A nanobody against a nucleotidyl transferase domain

A phenylalanine stood out in one patch of the target, a lone aromatic ring among acidic, polar and aliphatic side chains. It belonged to a polymerase nucleotidyl transferase domain-containing protein from Actinomycetes, of which our sequence may be just one domain.

The target sequence was: MDLSSPMDAVVPSLEGQILRVLAATSRPMTASTIVRLVHRGSAPGVRVALRRLAGVGTIINDRIGKQYQYQANREHAAWPAIQAVVDFANGFPAQLDAKISQTVRDGLAGWPEATGNNADVTCAVFGSLARGTADAESDIDLVLVVPDATPPDMAEALSERLTARVGAFTGNQVNVLLLTAGQRDDLIKRGDALVDSWRRDARTVHGPELLNTPEEN

The starting nanobody was: QVQLQESGGGLVQAGGSLRLTCALSERISSMRAIGWFRQPPGKEREFVASLRLSDGSTHYTDSVKGRFTISRDNAENTLYLQMNSLKTEDTAVYYCAAARSYYFSLPFLIKYWGQGTQVTVSS

Computed backbone of the complex, before any changes:
Amino acid sequence: MDLSSPMDAVVPSLEGQILRVLAATSRPMTASTIVRLVHRGSAPGVRVALRRLAGVGTIINDRIGKQYQYQANREHAAWPAIQAVVDFANGFPAQLDAKISQTVRDGLAGWPEATGNNADVTCAVFGSLARGTADAESDIDLVLVVPDATPPDMAEALSERLTARVGAFTGNQVNVLLLTAGQRDDLIKRGDALVDSWRRDARTVHGPELLNTPEEN
Amino acid sequence: QVQLQESGGGLVQAGGSLRLTCALSERISSMRAIGWFRQPPGKEREFVASLRLSDGSTHYTDSVKGRFTISRDNAENTLYLQMNSLKTEDTAVYYCAAARSYYFSLPFLIKYWGQGTQVTVSS
Repeated sequence: MDLSSPMDAVVPSLEGQILRVLAATSRPMTASTIVRLVHRGSAPGVRVALRRLAGVGTIINDRIGKQYQYQANREHAAWPAIQAVVDFANGFPAQLDAKISQTVRDGLAGWPEATGNNADVTCAVFGSLARGTADAESDIDLVLVVPDATPPDMAEALSERLTARVGAFTGNQVNVLLLTAGQRDDLIKRGDALVDSWRRDARTVHGPELLNTPEEN
Repeated sequence: QVQLQESGGGLVQAGGSLRLTCALSERISSMRAIGWFRQPPGKEREFVASLRLSDGSTHYTDSVKGRFTISRDNAENTLYLQMNSLKTEDTAVYYCAAARSYYFSLPFLIKYWGQGTQVTVSS
């Protein structure tokens, strides 16, 4: 799916974007305002889509002064379904972060308490998704940091769980960078380009912050 | 389970060309990236070039950009490194490598290694 436009997973059309724009307000809008807010398609294409939606009755086309204005028809029988899709699209970034965190928690639940490791596992999002520049072909870039004492098979199983479950949740390829805490610290000491990218963009979604300084502990 | 075997190393004069070959096992499809590292005399293994298996995109260390080309032949299941305009500082043991992620910058990210092939560039 296009992670910067979750609406397209259900309604991959100009009509979908028009409905999302009009659902956000009760205020009528001109066609030229809608063209600017949709951020895709041509002005003629948007006007064709507006005529289709008005013809179906899911939007209202009223003449106010010398201009036509458009608004959502919230009385339409389809409106509850339209609103559910809009709510999905608007809430998706938070749902994705919650899915990643839940997947980590579920994987950690199988770890022996004798390892003492659960509080010290970090998962963060980075790359194009963290920058807000992801498209439909973008990978989901995750970094998973485990304690140094973590058995390699357990760390790999957690990484594979993230790949499988987040991949199924989004339809996207998931790329997990699996590190021990010592390997992360070595990257920091070397000044690796990944660390610069993390400082700029990374968002921790589970556990301790990916990047800490001694002054901040 | 993944097996990597390099060939094509040797002695070449500066300014010359050499093509390294890596025979890939059929299990390479379980990997995300393949590529090349090198170990210069008395130094640590360093990244040279990588190829993402999903889309064929390539990445190079700065010192080899424009001179080296990584490519793959899916029909022969073979990875190549074409090395042009060779310099004495390119002298190293070259390793074929495979990783479970797209991150290919450091040796600890590599799951499987070849045995290495010596490249010597004389002045």

All structures and binding effects here were model predictions, and experiments might show something different. Numbering ran sequentially along each chain, without an antibody scheme. Every mutation was in the binder, and each variant was compared with the best so far, the working design. At first that was the starting nanobody, which the model could not place reliably on the target.

We began with arginine 32 to glutamine in CDR1, plus tyrosine 103 to serine and phenylalanine 108 to glutamate in CDR3. Computed against the working design, the outcome was negative for binding. The binder lost two rings and a positive charge, but with neither version reliably placed, no contact could explain the result.

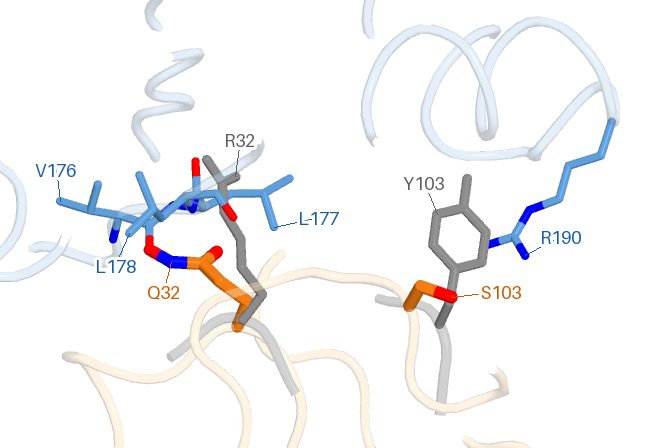
Tyrosine 103 to serine and arginine 32 to glutamine near target Val176, Leu177 and Arg190, with the old binder overlaid on the new pose, old side chains gray, new ones orange and target residues blue. Here and below, any dashes link polar atoms that lie close in one sampled model; the description keeps to bonds found in a majority of the models.

Next came arginine 52 to tyrosine in CDR2, with tyrosines 102 and 103 to leucine in CDR3. Honestly, the prediction looked like a step backward. Leucine kept those CDR3 positions hydrophobic while giving up their flat rings, and the binder's position stayed uncertain.

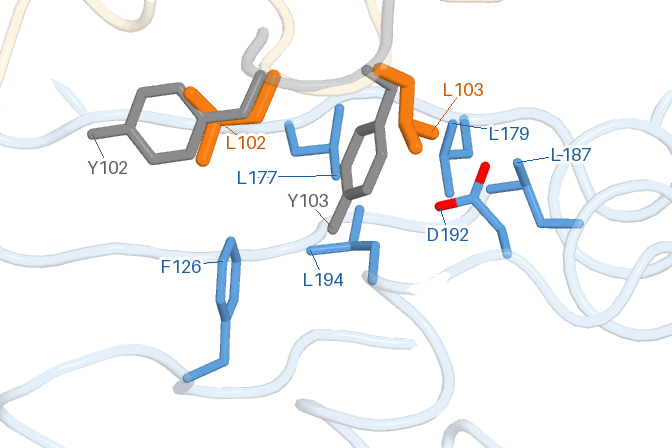
Tyrosines 102 and 103 to leucine, overlaid near target Phe126, Leu177 and Leu194.

Our model estimated that methionine 31 to leucine, serine 54 to asparagine and leucine 106 to glutamate together diminished binding. These touched all three CDRs and added an acid to CDR3, yet gave no dependable interface to inspect.

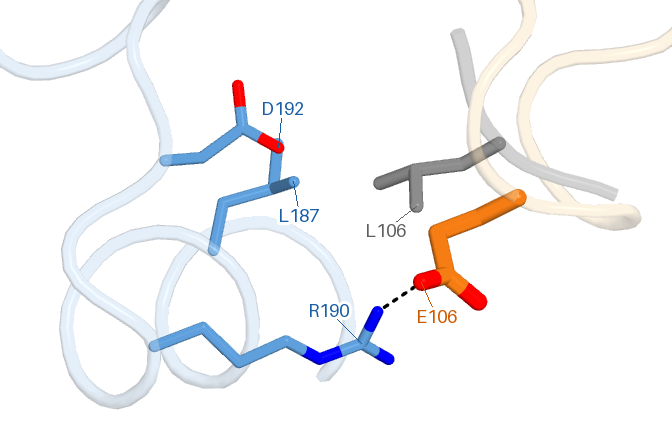
Leucine 106 to glutamate near target Leu187, Arg190 and Asp192.

Following methionine 31 to serine, tyrosine 102 to lysine and phenylalanine 104 to methionine, the modelled complex showed impaired binding. CDR3 traded two rings for flexible chains. With the geometry still unresolved, no one mutation could be blamed.

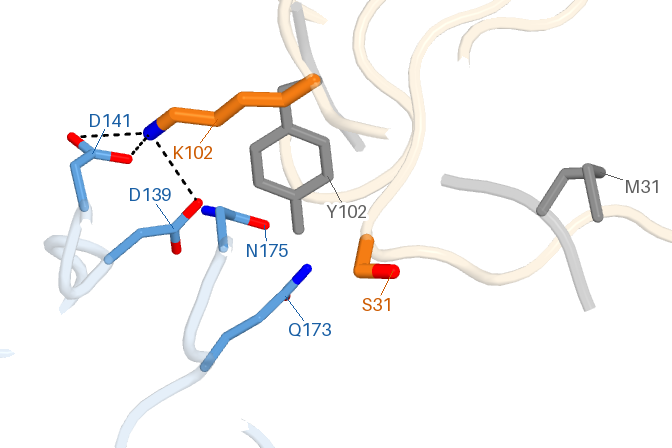
Tyrosine 102 to lysine and methionine 31 to serine near target Asp139, Asp141 and Asn175.

With serine 101 to arginine and tyrosine 103 to arginine introduced, the predicted affinity fell. Extra positive charge in CDR3, at least at these positions, did not settle the binder anywhere.

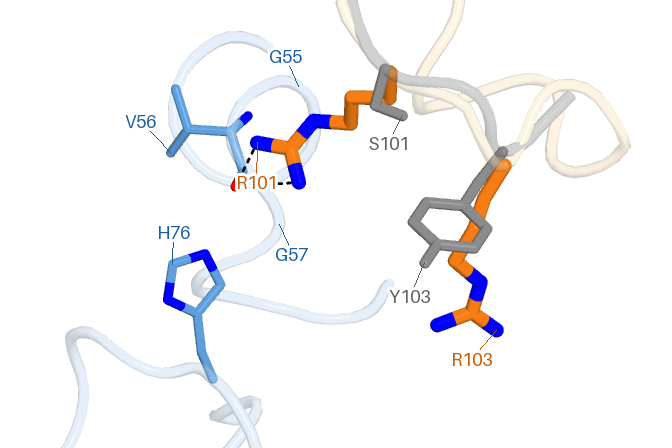
Serine 101 and tyrosine 103 to arginine, overlaid near target Val56 and His76.

We then computed tyrosine 103 to leucine, phenylalanine 108 to tyrosine and leucine 109 to phenylalanine against the working design, and the result was negative for binding. Reshuffling the rings along CDR3 left the docking as doubtful as before.

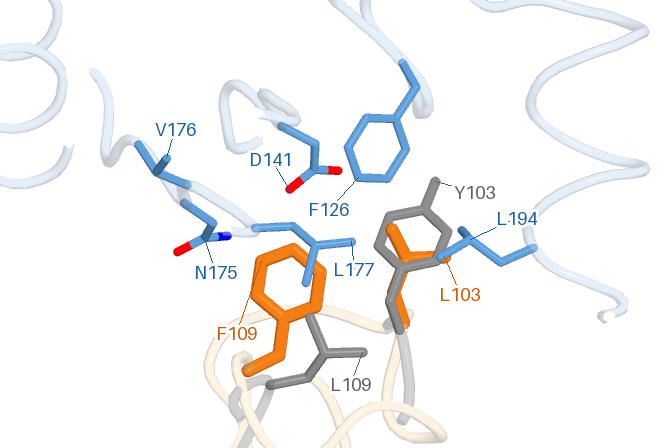
Tyrosine 103 to leucine and leucine 109 to phenylalanine, overlaid near target Phe126, Leu177 and Leu194.

The variant with arginine 52 to lysine, tyrosine 102 to asparagine and leucine 109 to tyrosine looked like a setback in the prediction. It kept the CDR2 charge and effectively moved a tyrosine down CDR3, with no trustworthy contacts to show why that hurt.

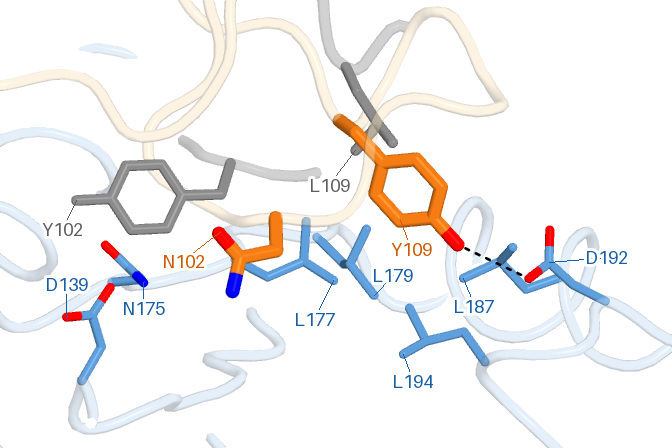
Leucine 109 to tyrosine and tyrosine 102 to asparagine near target Asn175, Leu177 and Leu187.

For tyrosine 102 to serine with serine 105 to aspartate, our model estimated diminished binding. CDR3 became less bulky and more acidic, and still found no definite seat. The starting nanobody remained the working design.

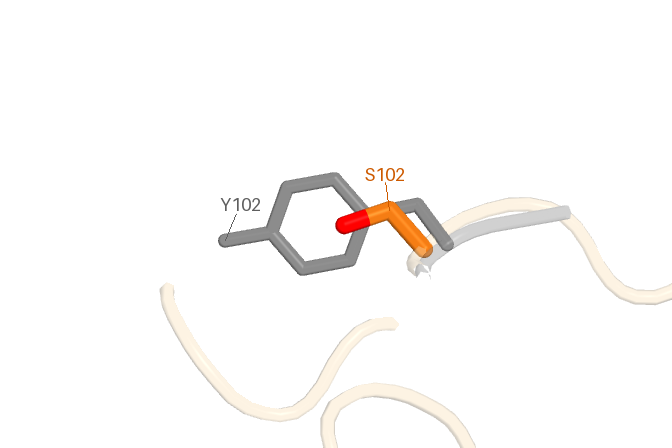
Tyrosine 102 to serine, overlaid with no target residue close enough to draw.

Following aspartate 55 to lysine in CDR2 and tyrosine 103 to tryptophan in CDR3, the complex showed improved predicted binding. Now there was an interface to read. The binder's Trp103 lay against the target's Phe126, the ring we started with, and against Asp141, Asn175, Val176 and Leu177. A broad indole could plausibly cover more of that surface than tyrosine. The binder's Lys55 formed a salt bridge with the target's Asp139, where the original aspartate would presumably have been repelled. Either mutation might have driven the gain, and both entered the working design.

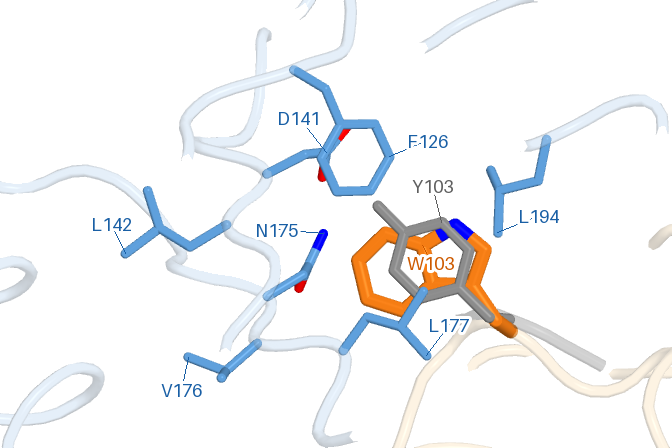
Tyrosine 103 to tryptophan among target Phe126, Asp141, Asn175 and Leu177.

With arginine 32 to lysine, serine 54 to phenylalanine and phenylalanine 108 to tyrosine introduced, predicted affinity fell sharply. The binder's Arg32 had only grazed the target's Thr163 and Gln173, and its Ser54 had grazed Gln173, while its Phe108 had rested on the target's Leu179, Gln183 and Leu187. Afterwards the model could no longer place the binder. A hydroxyl may have been unwelcome among those leucines, or a ring too bulky at 54. We kept the working design.

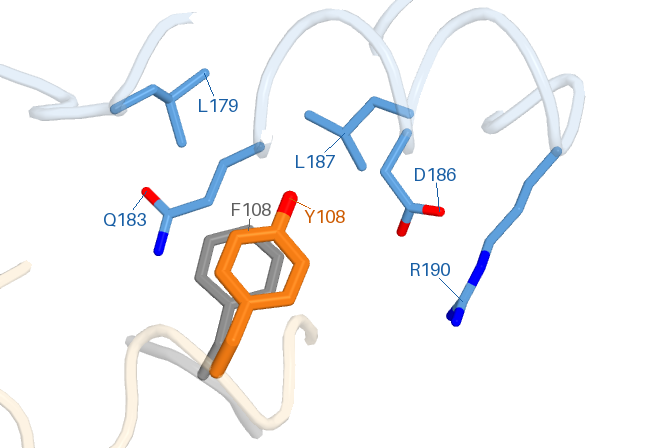
Phenylalanine 108 to tyrosine near target Leu179, Gln183 and Leu187.

Arginine 100 to lysine, phenylalanine 104 to methionine and leucine 106 to glutamine, all in CDR3, were computed against the working design and came out positive for binding. Leu106 had merely brushed the target's Leu187 and Asp192, whereas Gln106 hydrogen-bonded to Asp192, as an amide suits a carboxylate better than a hydrocarbon does. Position 104 had no lasting contact either way, and Lys100 here lacked the salt bridge Arg100 had made with the target's Glu156.

The surroundings shifted too. The binder's Ser105 gained a hydrogen bond to the target's Asp192, and its framework Glu44 a salt bridge with the target's Arg190. Its Trp103 left Val176 and reached Leu194, and its Leu109 came off Leu177. The new polar contacts may have outweighed the losses, and all three mutations were carried forward.

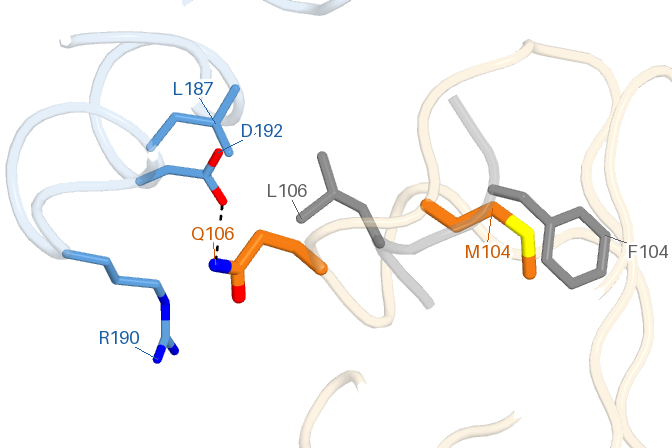
Leucine 106 to glutamine and phenylalanine 104 to methionine near target Leu187, Arg190 and Asp192.

The next variant combined isoleucine 34 to valine, arginine 52 to phenylalanine and tyrosine 102 to lysine, and it looked like an improvement in the model. Like the tyrosine before it, Lys102 leaned on the target's Asn175, but its charged tip added a salt bridge with Asp141. Phe52 lightly touched the target's Asp139, Gln173 and Asn175, where Arg52 had held no regular contact, and the binder's Ser54 gained a hydrogen bond to Gln173. Position 34 in CDR1 had no persistent partner before or after. Lys102 had been part of an earlier losing variant, so any benefit probably depended on its company, perhaps on Trp103 holding the loop in place. This became the working design.

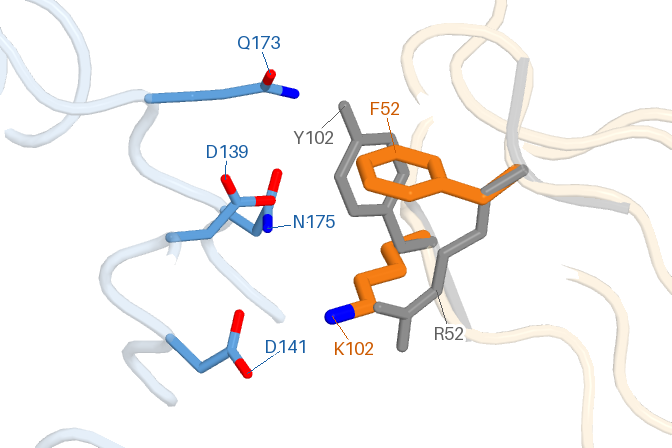
Tyrosine 102 to lysine and arginine 52 to phenylalanine near target Asp139, Asp141, Gln173 and Asn175.

Our model estimated that phenylalanine 52 to arginine, serine 101 to asparagine and tryptophan 103 to tyrosine greatly diminished binding. Tyr103 still met the target's Phe126 and Leu194 and hydrogen-bonded to Asp141, but lost the packing against Asp141, Asn175 and Leu177. Arg52 gave up the ring's light contacts, while Asn101, like the serine, just skimmed the target's Val176 and Leu177. The smaller ring at 103 was a likely contributor, though it was not tested alone.

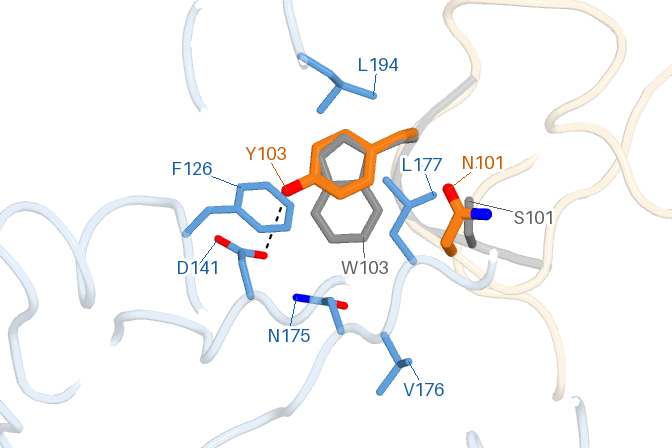
Tryptophan 103 to tyrosine and serine 101 to asparagine near target Phe126, Asp141, Asn175 and Leu177.

Following serine 105 to glycine and phenylalanine 108 to leucine, the modelled complex showed severely impaired binding, and its arrangement became uncertain. Glycine removed the hydroxyl that had bonded to the target's Asp192 and may have loosened the loop. Leucine offered less surface than the ring that had covered the target's Leu179, Gln183 and Leu187.

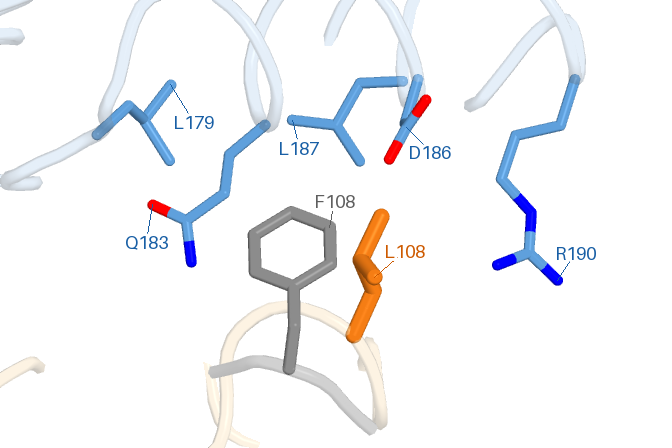
Phenylalanine 108 to leucine near target Leu179, Gln183 and Leu187.

With tryptophan 103 to histidine, glutamine 106 to arginine and phenylalanine 108 to leucine introduced, predicted affinity dropped steeply. Both aromatic anchors shrank, and the amide bonded to the target's Asp192 was replaced. Arginine might in principle have paired with that aspartate, but no credible docking survived to show it.

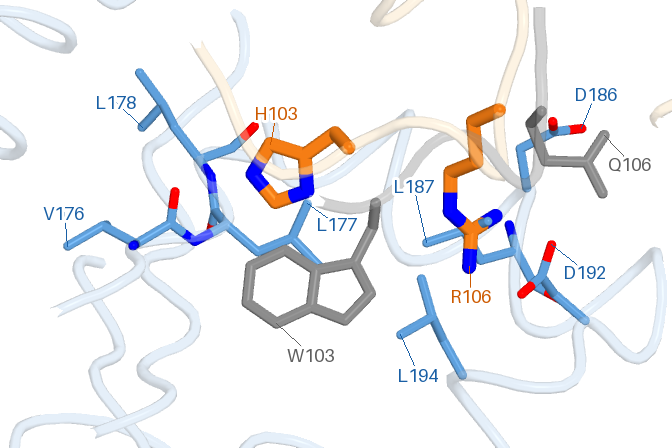
Tryptophan 103 to histidine and glutamine 106 to arginine, overlaid on the earlier pose near target Leu177, Asp192 and Leu194.

Computed against the working design, serine 101 to lysine with lysine 102 to valine was strongly negative for binding. Valine could not keep the salt bridge to the target's Asp141, and a long, charged chain replaced a serine lying close to the target's hydrophobic Val176 and Leu177. The binder lost its defined position, which suggested that the charge could not simply move one residue over.

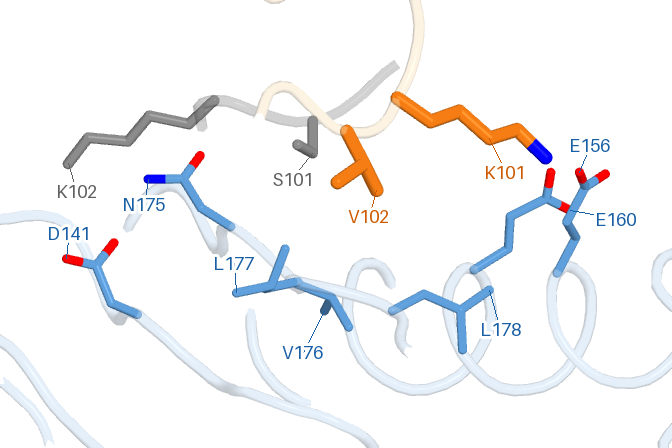
Serine 101 to lysine and lysine 102 to valine, overlaid on the earlier pose near target Asp141, Asn175 and Val176.

Phenylalanine 52 to arginine with serine 54 to asparagine looked, in the prediction, like a step backward. Asn54 kept the hydrogen bond to the target's Gln173, while Arg52 again found no stable partner despite the nearby Asp139. Losing the ring's light contacts may have mattered, although the asparagine could have contributed.

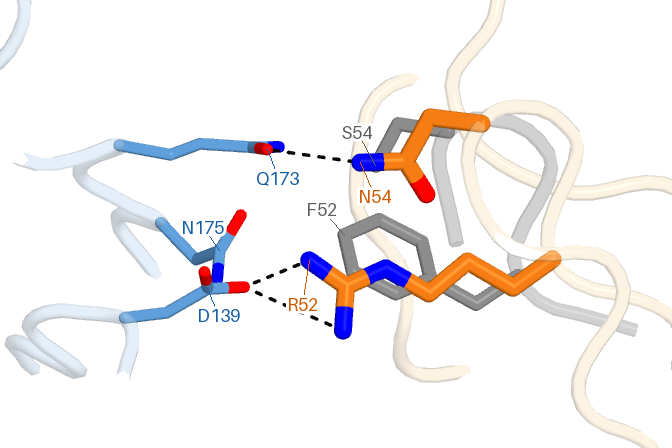
Serine 54 to asparagine and phenylalanine 52 to arginine near target Asp139, Gln173 and Asn175.

The best design overall was therefore the working design carrying Val34, Phe52, Lys55, Lys100, Lys102, Trp103, Met104 and Gln106. Its predicted binding was far better than the start's, with moderate confidence in the interface. In its final model, the binder's Lys100 did form a salt bridge with the target's Glu156, its Arg32 hydrogen-bonded to Asn175, and its Lys55 also reached the backbone of Glu137.

Its sequence was: QVQLQESGGGLVQAGGSLRLTCALSERISSMRAVGWFRQPPGKEREFVASLFLSKGSTHYTDSVKGRFTISRDNAENTLYLQMNSLKTEDTAVYYCAAAKSKWMSQPFLIKYWGQGTQVTVSS

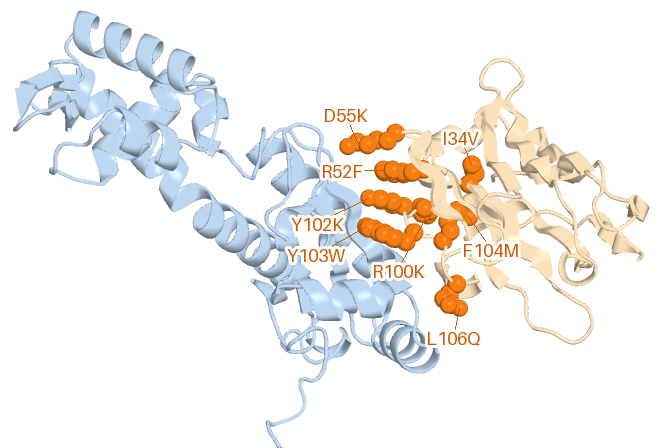
The whole final complex, target pale blue and binder pale orange, with side chains that differ from the start as orange spheres.

So what did this target want? Remembering that the mutations always came in groups, the predictions favored two aromatic anchors in CDR3: tryptophan at 103 over the target's Phe126, Leu177 and Leu194, and phenylalanine at 108 on its Leu179, Gln183 and Leu187. Around them, they favored binder lysines at 55, 102 and, less certainly, 100, facing the target's Asp139, Asp141 and Glu156, with the binder's Glu44 opposite Arg190. Neutral hydrogen-bonding side chains completed the interface, serine at 105 and glutamine at 106 for the target's Asp192, and serine at 54 for its Gln173. Arginine at 32 served the target's Asn175, and phenylalanine was tentatively preferred to arginine at 52.

The predictions argued against shrinking either anchor, adding a hydroxyl at 108 or bulk at 54, and stripping the side chain from 105. Nor did they reward positive charge indiscriminately, since variants that put it at 101, 103 or 106 all fared worse. They favored it where it could reach a target carboxylate while both rings stayed in place.